Fitting a minibinder to a Nudix hydrolase domain

How does a small protein grip a surface that mixes greasy side chains, exposed backbone and charges? Nonpolar patches reward close cover, while polar groups give up water at a cost unless they find a partner. This site, on a Nudix hydrolase domain-containing protein from Pseudomonadota, poses both problems.

Target sequence: MDFTGAKAALFCGTGILTYLRDDLPGLPWPGHWDLPGGEREGGEGPVECLLREVQEEFGLALSPDRLVWQQSFPAMTDPSRKAEFFAGWLTPADIASIRFGDEGQRWEVMPVPTFLDHGKVVPDLQRRVSLALADPAVAAVLTGPAV

The starting binder has 94 residues and meets the target with two helices and the loop between them.

Starting sequence: KKKKKSDEEEEEEEIEELEDEFLDAPRQKLVSLLKGEKFPSYDSDDDDNPFDAEKYAEAAEAQRPKFLELLKKFRPFVKELRKELEEKKKKVKQ

Computed backbone of the complex, before any changes:
Amino acid sequence: MDFTGAKAALFCGTGILTYLRDDLPGLPWPGHWDLPGGEREGGEGPVECLLREVQEEFGLALSPDRLVWQQSFPAMTDPSRKAEFFAGWLTPADIASIRFGDEGQRWEVMPVPTFLDHGKVVPDLQRRVSLALADPAVAAVLTGPAV
Amino acid sequence: KKKKKSDEEEEEEEIEELEDEFLDAPRQKLVSLLKGEKFPSYDSDDDDNPFDAEKYAEAAEAQRPKFLELLKKFRPFVKELRKELEEKKKKVKQ
């Protein structure tokens, strides 16, 4: 399956894990809020790509069963190609275990409505998160930190 | 210099315009539904207050029933929106 990268809406209760991109010249979307994920490496599949990026960026070793929803979208960097978008869940204990990597300025557990209404989010992510929240499988994991 | 578009190119553009019109409505609906509700947050840049998992869990738990209730209203809205979009796309293709 050809895809450029993977990102995820990782919900913790009523919040979503986000990070603020470095504000460096030449980077795409400098200083915008972004979701965990990144570009495909090697021959990895979409789940492997996402979980590797989450491990690298946040120091979290998540099981694949934390991901409960997936949809392909046009890639932001090349709309003729596809990017994979997941939704899943984290516990407050997961958040407490974060070891943030060197990429990005900082991270937040942002309230879902704050993320959806934020003026400086990487394009398309807010719409993709809203679509994920329309799915019953995603709503089911929002029932608490131990779902 | 003007370049005439094929019927297929005009059809694709009209479908894209419809999709763009419908893409943001779910986000706007959720923002409206959740407006005024207080939700817990955490900013990693807060040097004075390290993340408190128990405090966050308690605050999120208090808001969870309301959040889920609003999502129950949200899901049918999105379903109807998708149905309207598909109907409009069919008319373009006729």

Every structure and outcome here is computed, and nothing is measured. Each round changes the best binder so far, called the template, and is judged against it.

Round 1. Binder Y42 lies against target W107 and V109, A60 grazes target G13 and T14, and F67 covers target T14, V112 and L142. Is the interaction likely to be reinforced by Y42S/A60G/F67A?

Result: No, it is predicted to be badly undermined. S42 keeps only the backbone hydrogen bond to target V109, G60 loses contact, and A67 just brushes target T14. Stripping both rings probably removes too much nonpolar cover.

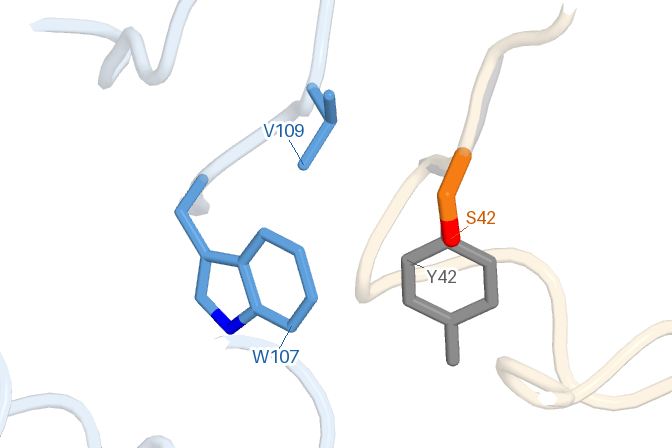
Y42S beside target W107 and V109, with the old side chain gray, the new one orange and target residues blue. Here and below, any dashes link polar atoms that lie close in one sampled model; the discussion ignores those that don't recur across predictions.

Round 2. Binder F51 touches target P92, I95 and A96, while A53 meets target P92 and L68 target T143. How would affinity compare after F51Y/A53G/L68P?

Result: Predicted affinity is far lower. Y51 retains only target I95, and G53 loses contact. P68 still meets target T143, but proline and glycine may both unsettle the binder's second helix.

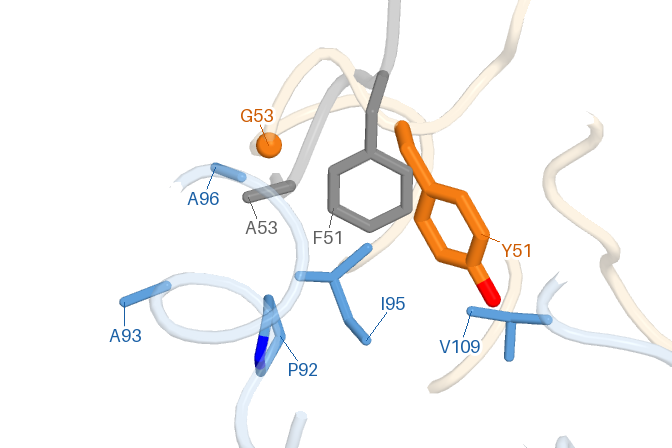
F51Y/A53G near target P92, I95 and A96.

Round 3. Binder A53 rests on target P92, and L70 has no lasting target contact. What would you expect A53P/L70K to do?

Result: Probably strengthen binding, and this becomes the template. P53 adds target A96, while K70 stays off the interface. Proline may suit the start of a helix, and lysine an exposed position, but their effects are not separated.

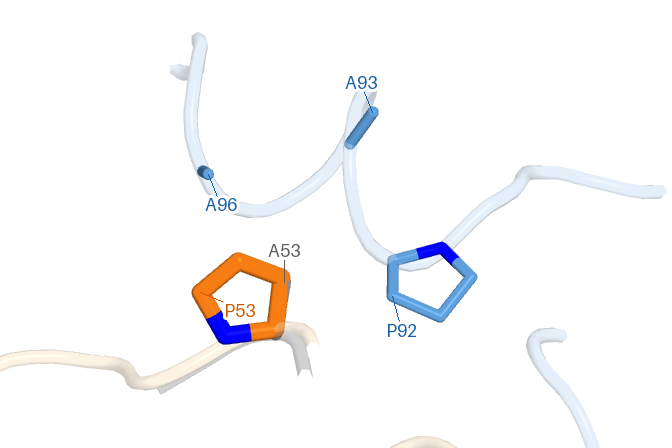
A53P beside target P92, A93 and A96.

Round 4. Binder P26 grazes target S130 and L131, S44 hydrogen-bonds to the backbone of target W107, and R64 touches target T143. Is P26I/S44P/R64M an upgrade?

Result: Yes, a predicted upgrade, and the new template. I26 settles against target S130 and L131, and M64 extends to target G13 and L142. P44 touches target W107 without the hydrogen bonds. Added nonpolar contact plausibly explains the gain.

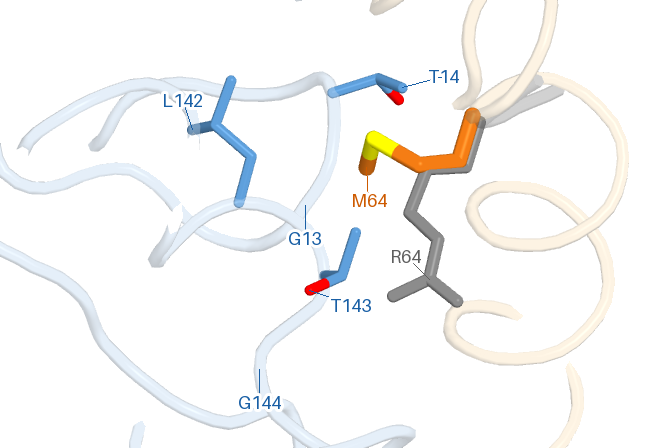
R64M among target G13, L142 and T143.

Round 5. Binder D20 forms a salt bridge with target R127, and L34 touches target P113. Is binding preserved with D20Y/L34V?

Result: Yes, essentially preserved in the prediction, so the template stays. Y20 lies against target R127, and V34 still reaches target P113. The lost charge pair seems dispensable, perhaps because binder D24 offers another.

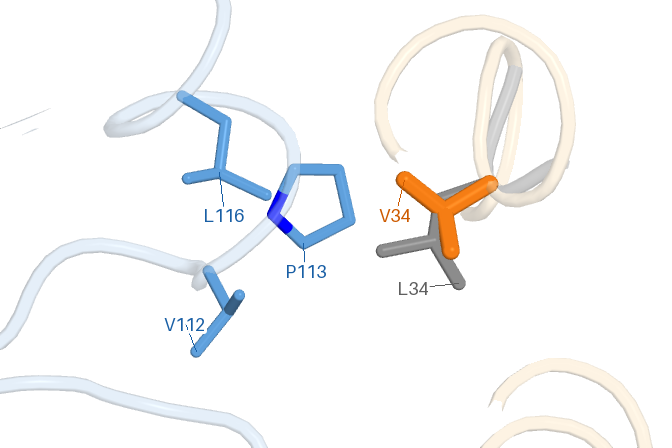
L34V near target V112, P113 and L116.

Round 6. Binder A57 skims target P92, and L71 sits against target L133. Does binding get better or worse with A57L/L71K?

Result: Much worse, most likely. L57 gains firmer contact with target P92, but K71 leaves target L133 for A139. Placing a charge in this greasy region is the likelier cost.

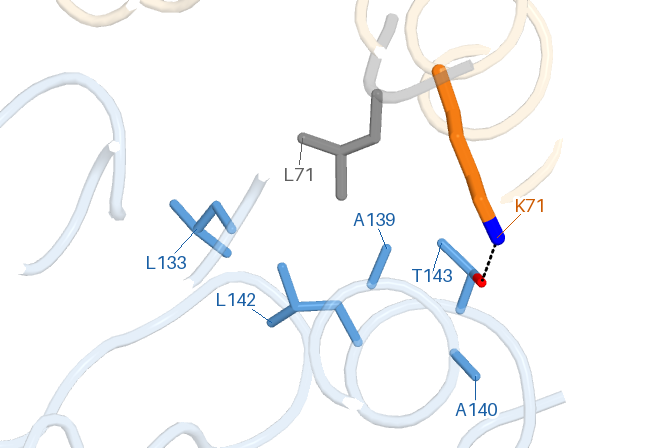
L71K near target L133, A139 and L142.

Round 7. Binder E37 only brushes target P113, as R82 does target L131. Is E37R/R82Q likely to reinforce the interaction?

Result: No, it is likely left as is. Neither new residue keeps a lasting contact, which suggests that charge matters little at these fringe positions.

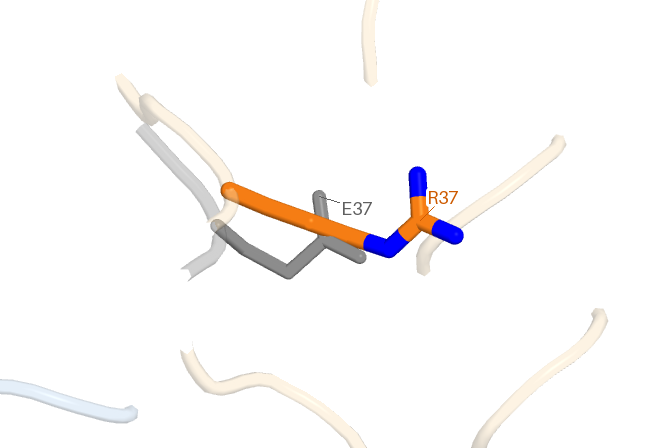
E37R, with no target residue close enough to draw.

Round 8. Binder F39 touches target T14 and P113, P53 meets target P92, and V78 meets target A134. Imagine F39Y/P53M/V78Y: how would its affinity compare?

Result: Predicted affinity is comparable. Y39, M53 and Y78 add target P111, A93 and L131 respectively, while binder F74 slips off target S130 and L133. Gains and losses may cancel.

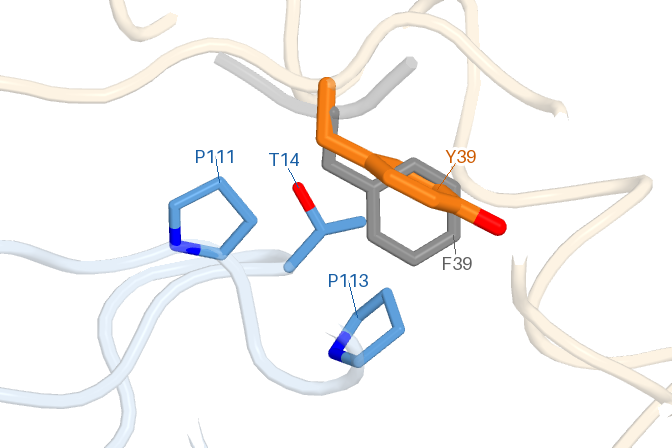
F39Y beside target T14, P111 and P113.

Round 9. Binder L30 nestles among target L116, S130 and L133, E37 brushes target P113, and F51 covers target P92, I95 and A96. What should L30R/E37K/F51Y do?

Result: Probably weaken binding greatly. The variant cannot be placed reliably on the target, so its contacts are unknown. Arginine between target leucines is a chemical suspect, although F51Y also featured in round 2's decline.

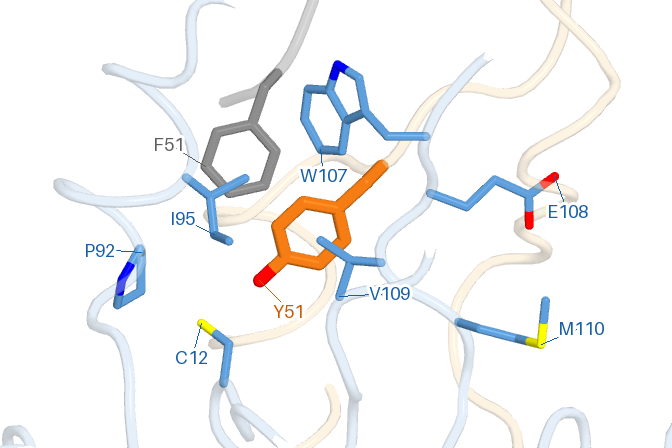
F51Y near target P92, I95 and V109, with the variant laid onto the earlier design's pose.

Round 10. Binder L34 touches target P113, A57 skims target P92, and F67 covers target T14, V112 and L142. Is L34V/A57E/F67L an upgrade?

Result: No, more of a predicted sidegrade. V34 keeps target P113, E57 meets target P92, and L67 retains only target T14. A sizeable nonpolar side chain may suffice at 67, even without the ring's reach.

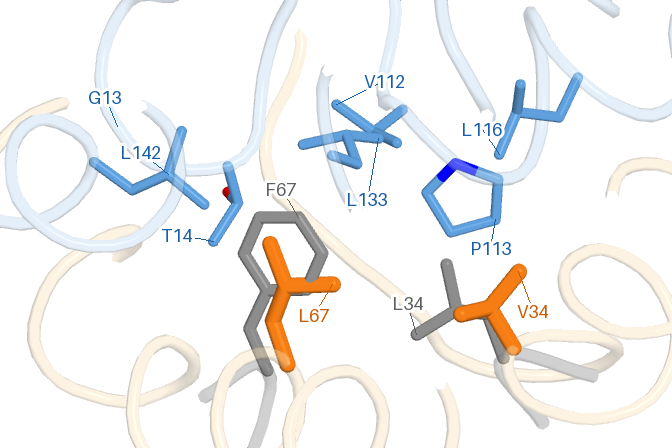
F67L/L34V near target T14, V112, P113 and L142.

Round 11. Binder F22 grazes target L131. Binder Y56 lies against target C12 and V109 and hydrogen-bonds to the backbone of target C12 and G15. Does F22M/Y56Q preserve binding?

Result: No, predicted binding is reduced. Neither replacement holds a target contact. Y56 is probably the greater loss, since it supplied both cover and hydrogen bonds.

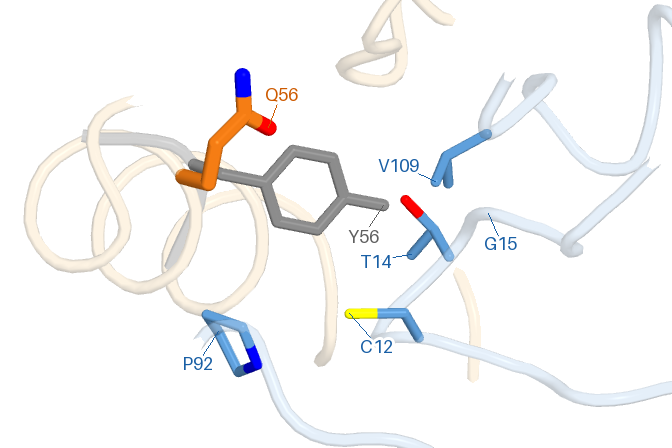
Y56Q near target C12, G15 and V109.

Round 12. Binder F39 rests on target T14 and P113, and P53 on target P92. Is binding better or worse with F39Y/P53L?

Result: Most likely neither. Y39 keeps the same partners. L53 spreads onto target I95 and A96 as binder F51 withdraws from target P92 and I95, so one greasy group seems to replace another.

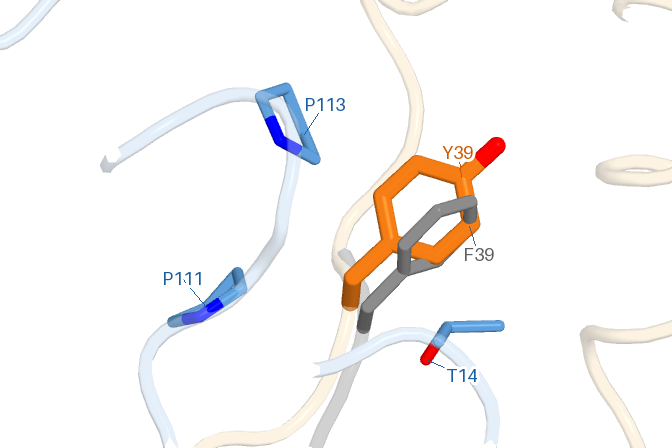
F39Y against target T14, P111 and P113.

Round 13. Binder P44 touches target W107, P53 touches target P92, and Y56 bonds to the backbone of target C12 and G15. Is P44S/P53A/Y56W likely to reinforce the interaction?

Result: No, it is likely unchanged. S44 regains its hydrogen bonds, and A53 keeps target P92. W56 loses tyrosine's hydrogen bonds but covers target C12, P92 and V109. Set beside glutamine, this suggests that a ring matters most at 56.

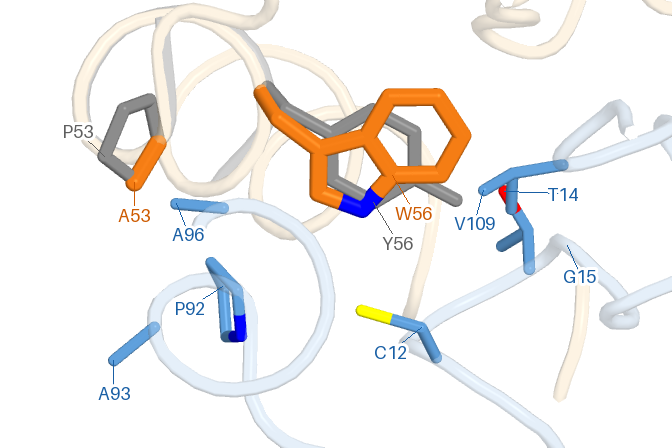
Y56W/P53A near target C12, P92 and V109.

Round 14. Binder L30 contacts target L116, S130 and L133, F67 covers target T14, V112 and L142, and L71 meets target L133. How would affinity compare after L30F/F67T/L71I?

Result: Predicted affinity is far lower. F30 trades target S130 for V112, T67 hardly reaches target T14, and I71 moves from target L133 to A139. Binder M64 also loses target G13 and L142. This cluster apparently needs the proper shapes as well as grease.

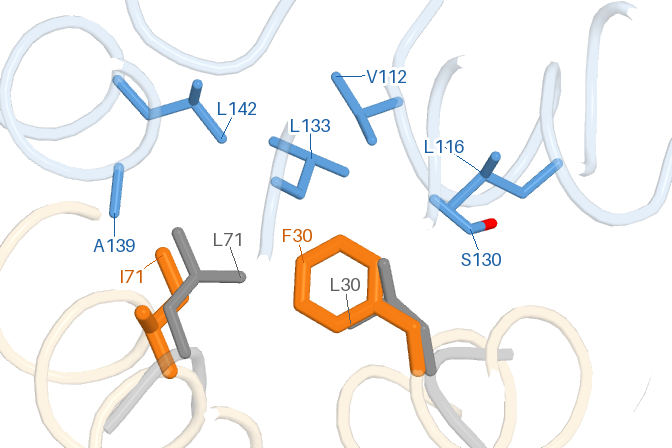
L30F/L71I among target V112, L116, L133 and A139.

Round 15. Binder D24 pairs with target R127, L34 touches target P113, and F51 covers target P92, I95 and A96. What would you expect from D24E/L34A/F51G?

Result: Probably no real change in binding. E24 keeps the salt bridge, and A34 still meets target P113. G51 loses all contact, but binder Y42 and P53 move onto target I95, perhaps compensating. Lost contact at 51 therefore hardly explains the F51Y rounds.

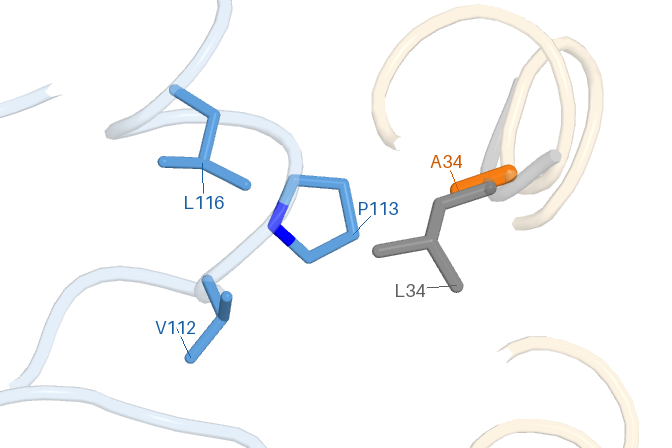
L34A beside target V112, P113 and L116.

Round 16. Binder P44 lies against target W107, and D45 against target R106. Is P44S/D45G an upgrade?

Result: No, a predicted sidegrade. S44 restores its hydrogen bonds to target W107, while G45 only skims target R106. With serine again tolerated, round 4's gain more plausibly comes from I26 or M64.

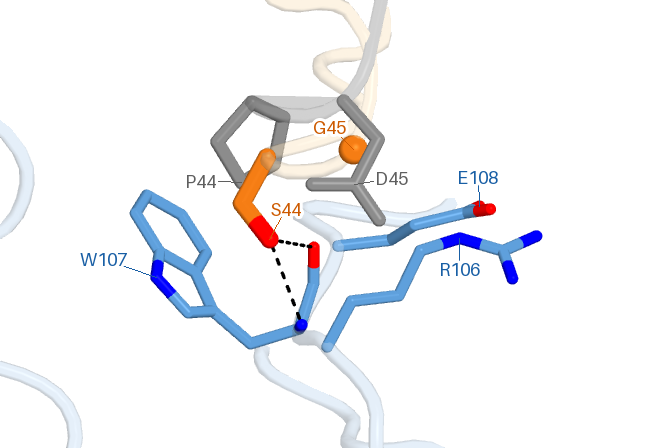
P44S/D45G along target R106, W107 and E108.

The best design overall is the round 4 template, carrying P26I/S44P/A53P/R64M/L70K. Its interface is modelled with confidence, and it is predicted to bind better than the start.

Final sequence: KKKKKSDEEEEEEEIEELEDEFLDAIRQKLVSLLKGEKFPSYDPDDDDNPFDPEKYAEAAEAQMPKFLEKLKKFRPFVKELRKELEEKKKKVKQ

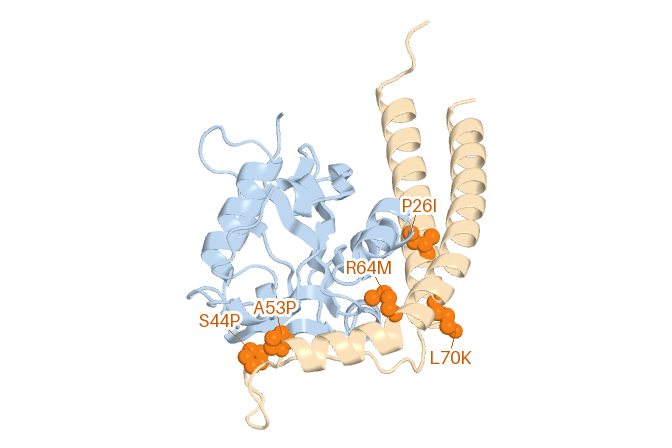
The final complex, with the target pale blue, the binder pale orange and side chains that differ from the start as orange spheres.

What does this target want? The predictions favor well-fitted nonpolar cover around target V112, L116, L133 and L142: leucine at binder 30 and 71, and phenylalanine or leucine at 67. Isoleucine at 26 and methionine at 64 appear to extend that cover. They also favor an aromatic ring at binder 56, against target C12 and V109, and keeping binder Y42 along target W107 and V109. Since the changes came in groups, these assignments remain inferences.

Binder positions 20, 34, 37, 39, 44, 45, 57 and 78 look more forgiving, and 53 accepts several nonpolar side chains. The predictions argue against charges at 30 or 71, small residues at 67 and glutamine at 56. With less certainty, they also discourage tyrosine at 51, glycine at 53 and proline in the middle of the second helix.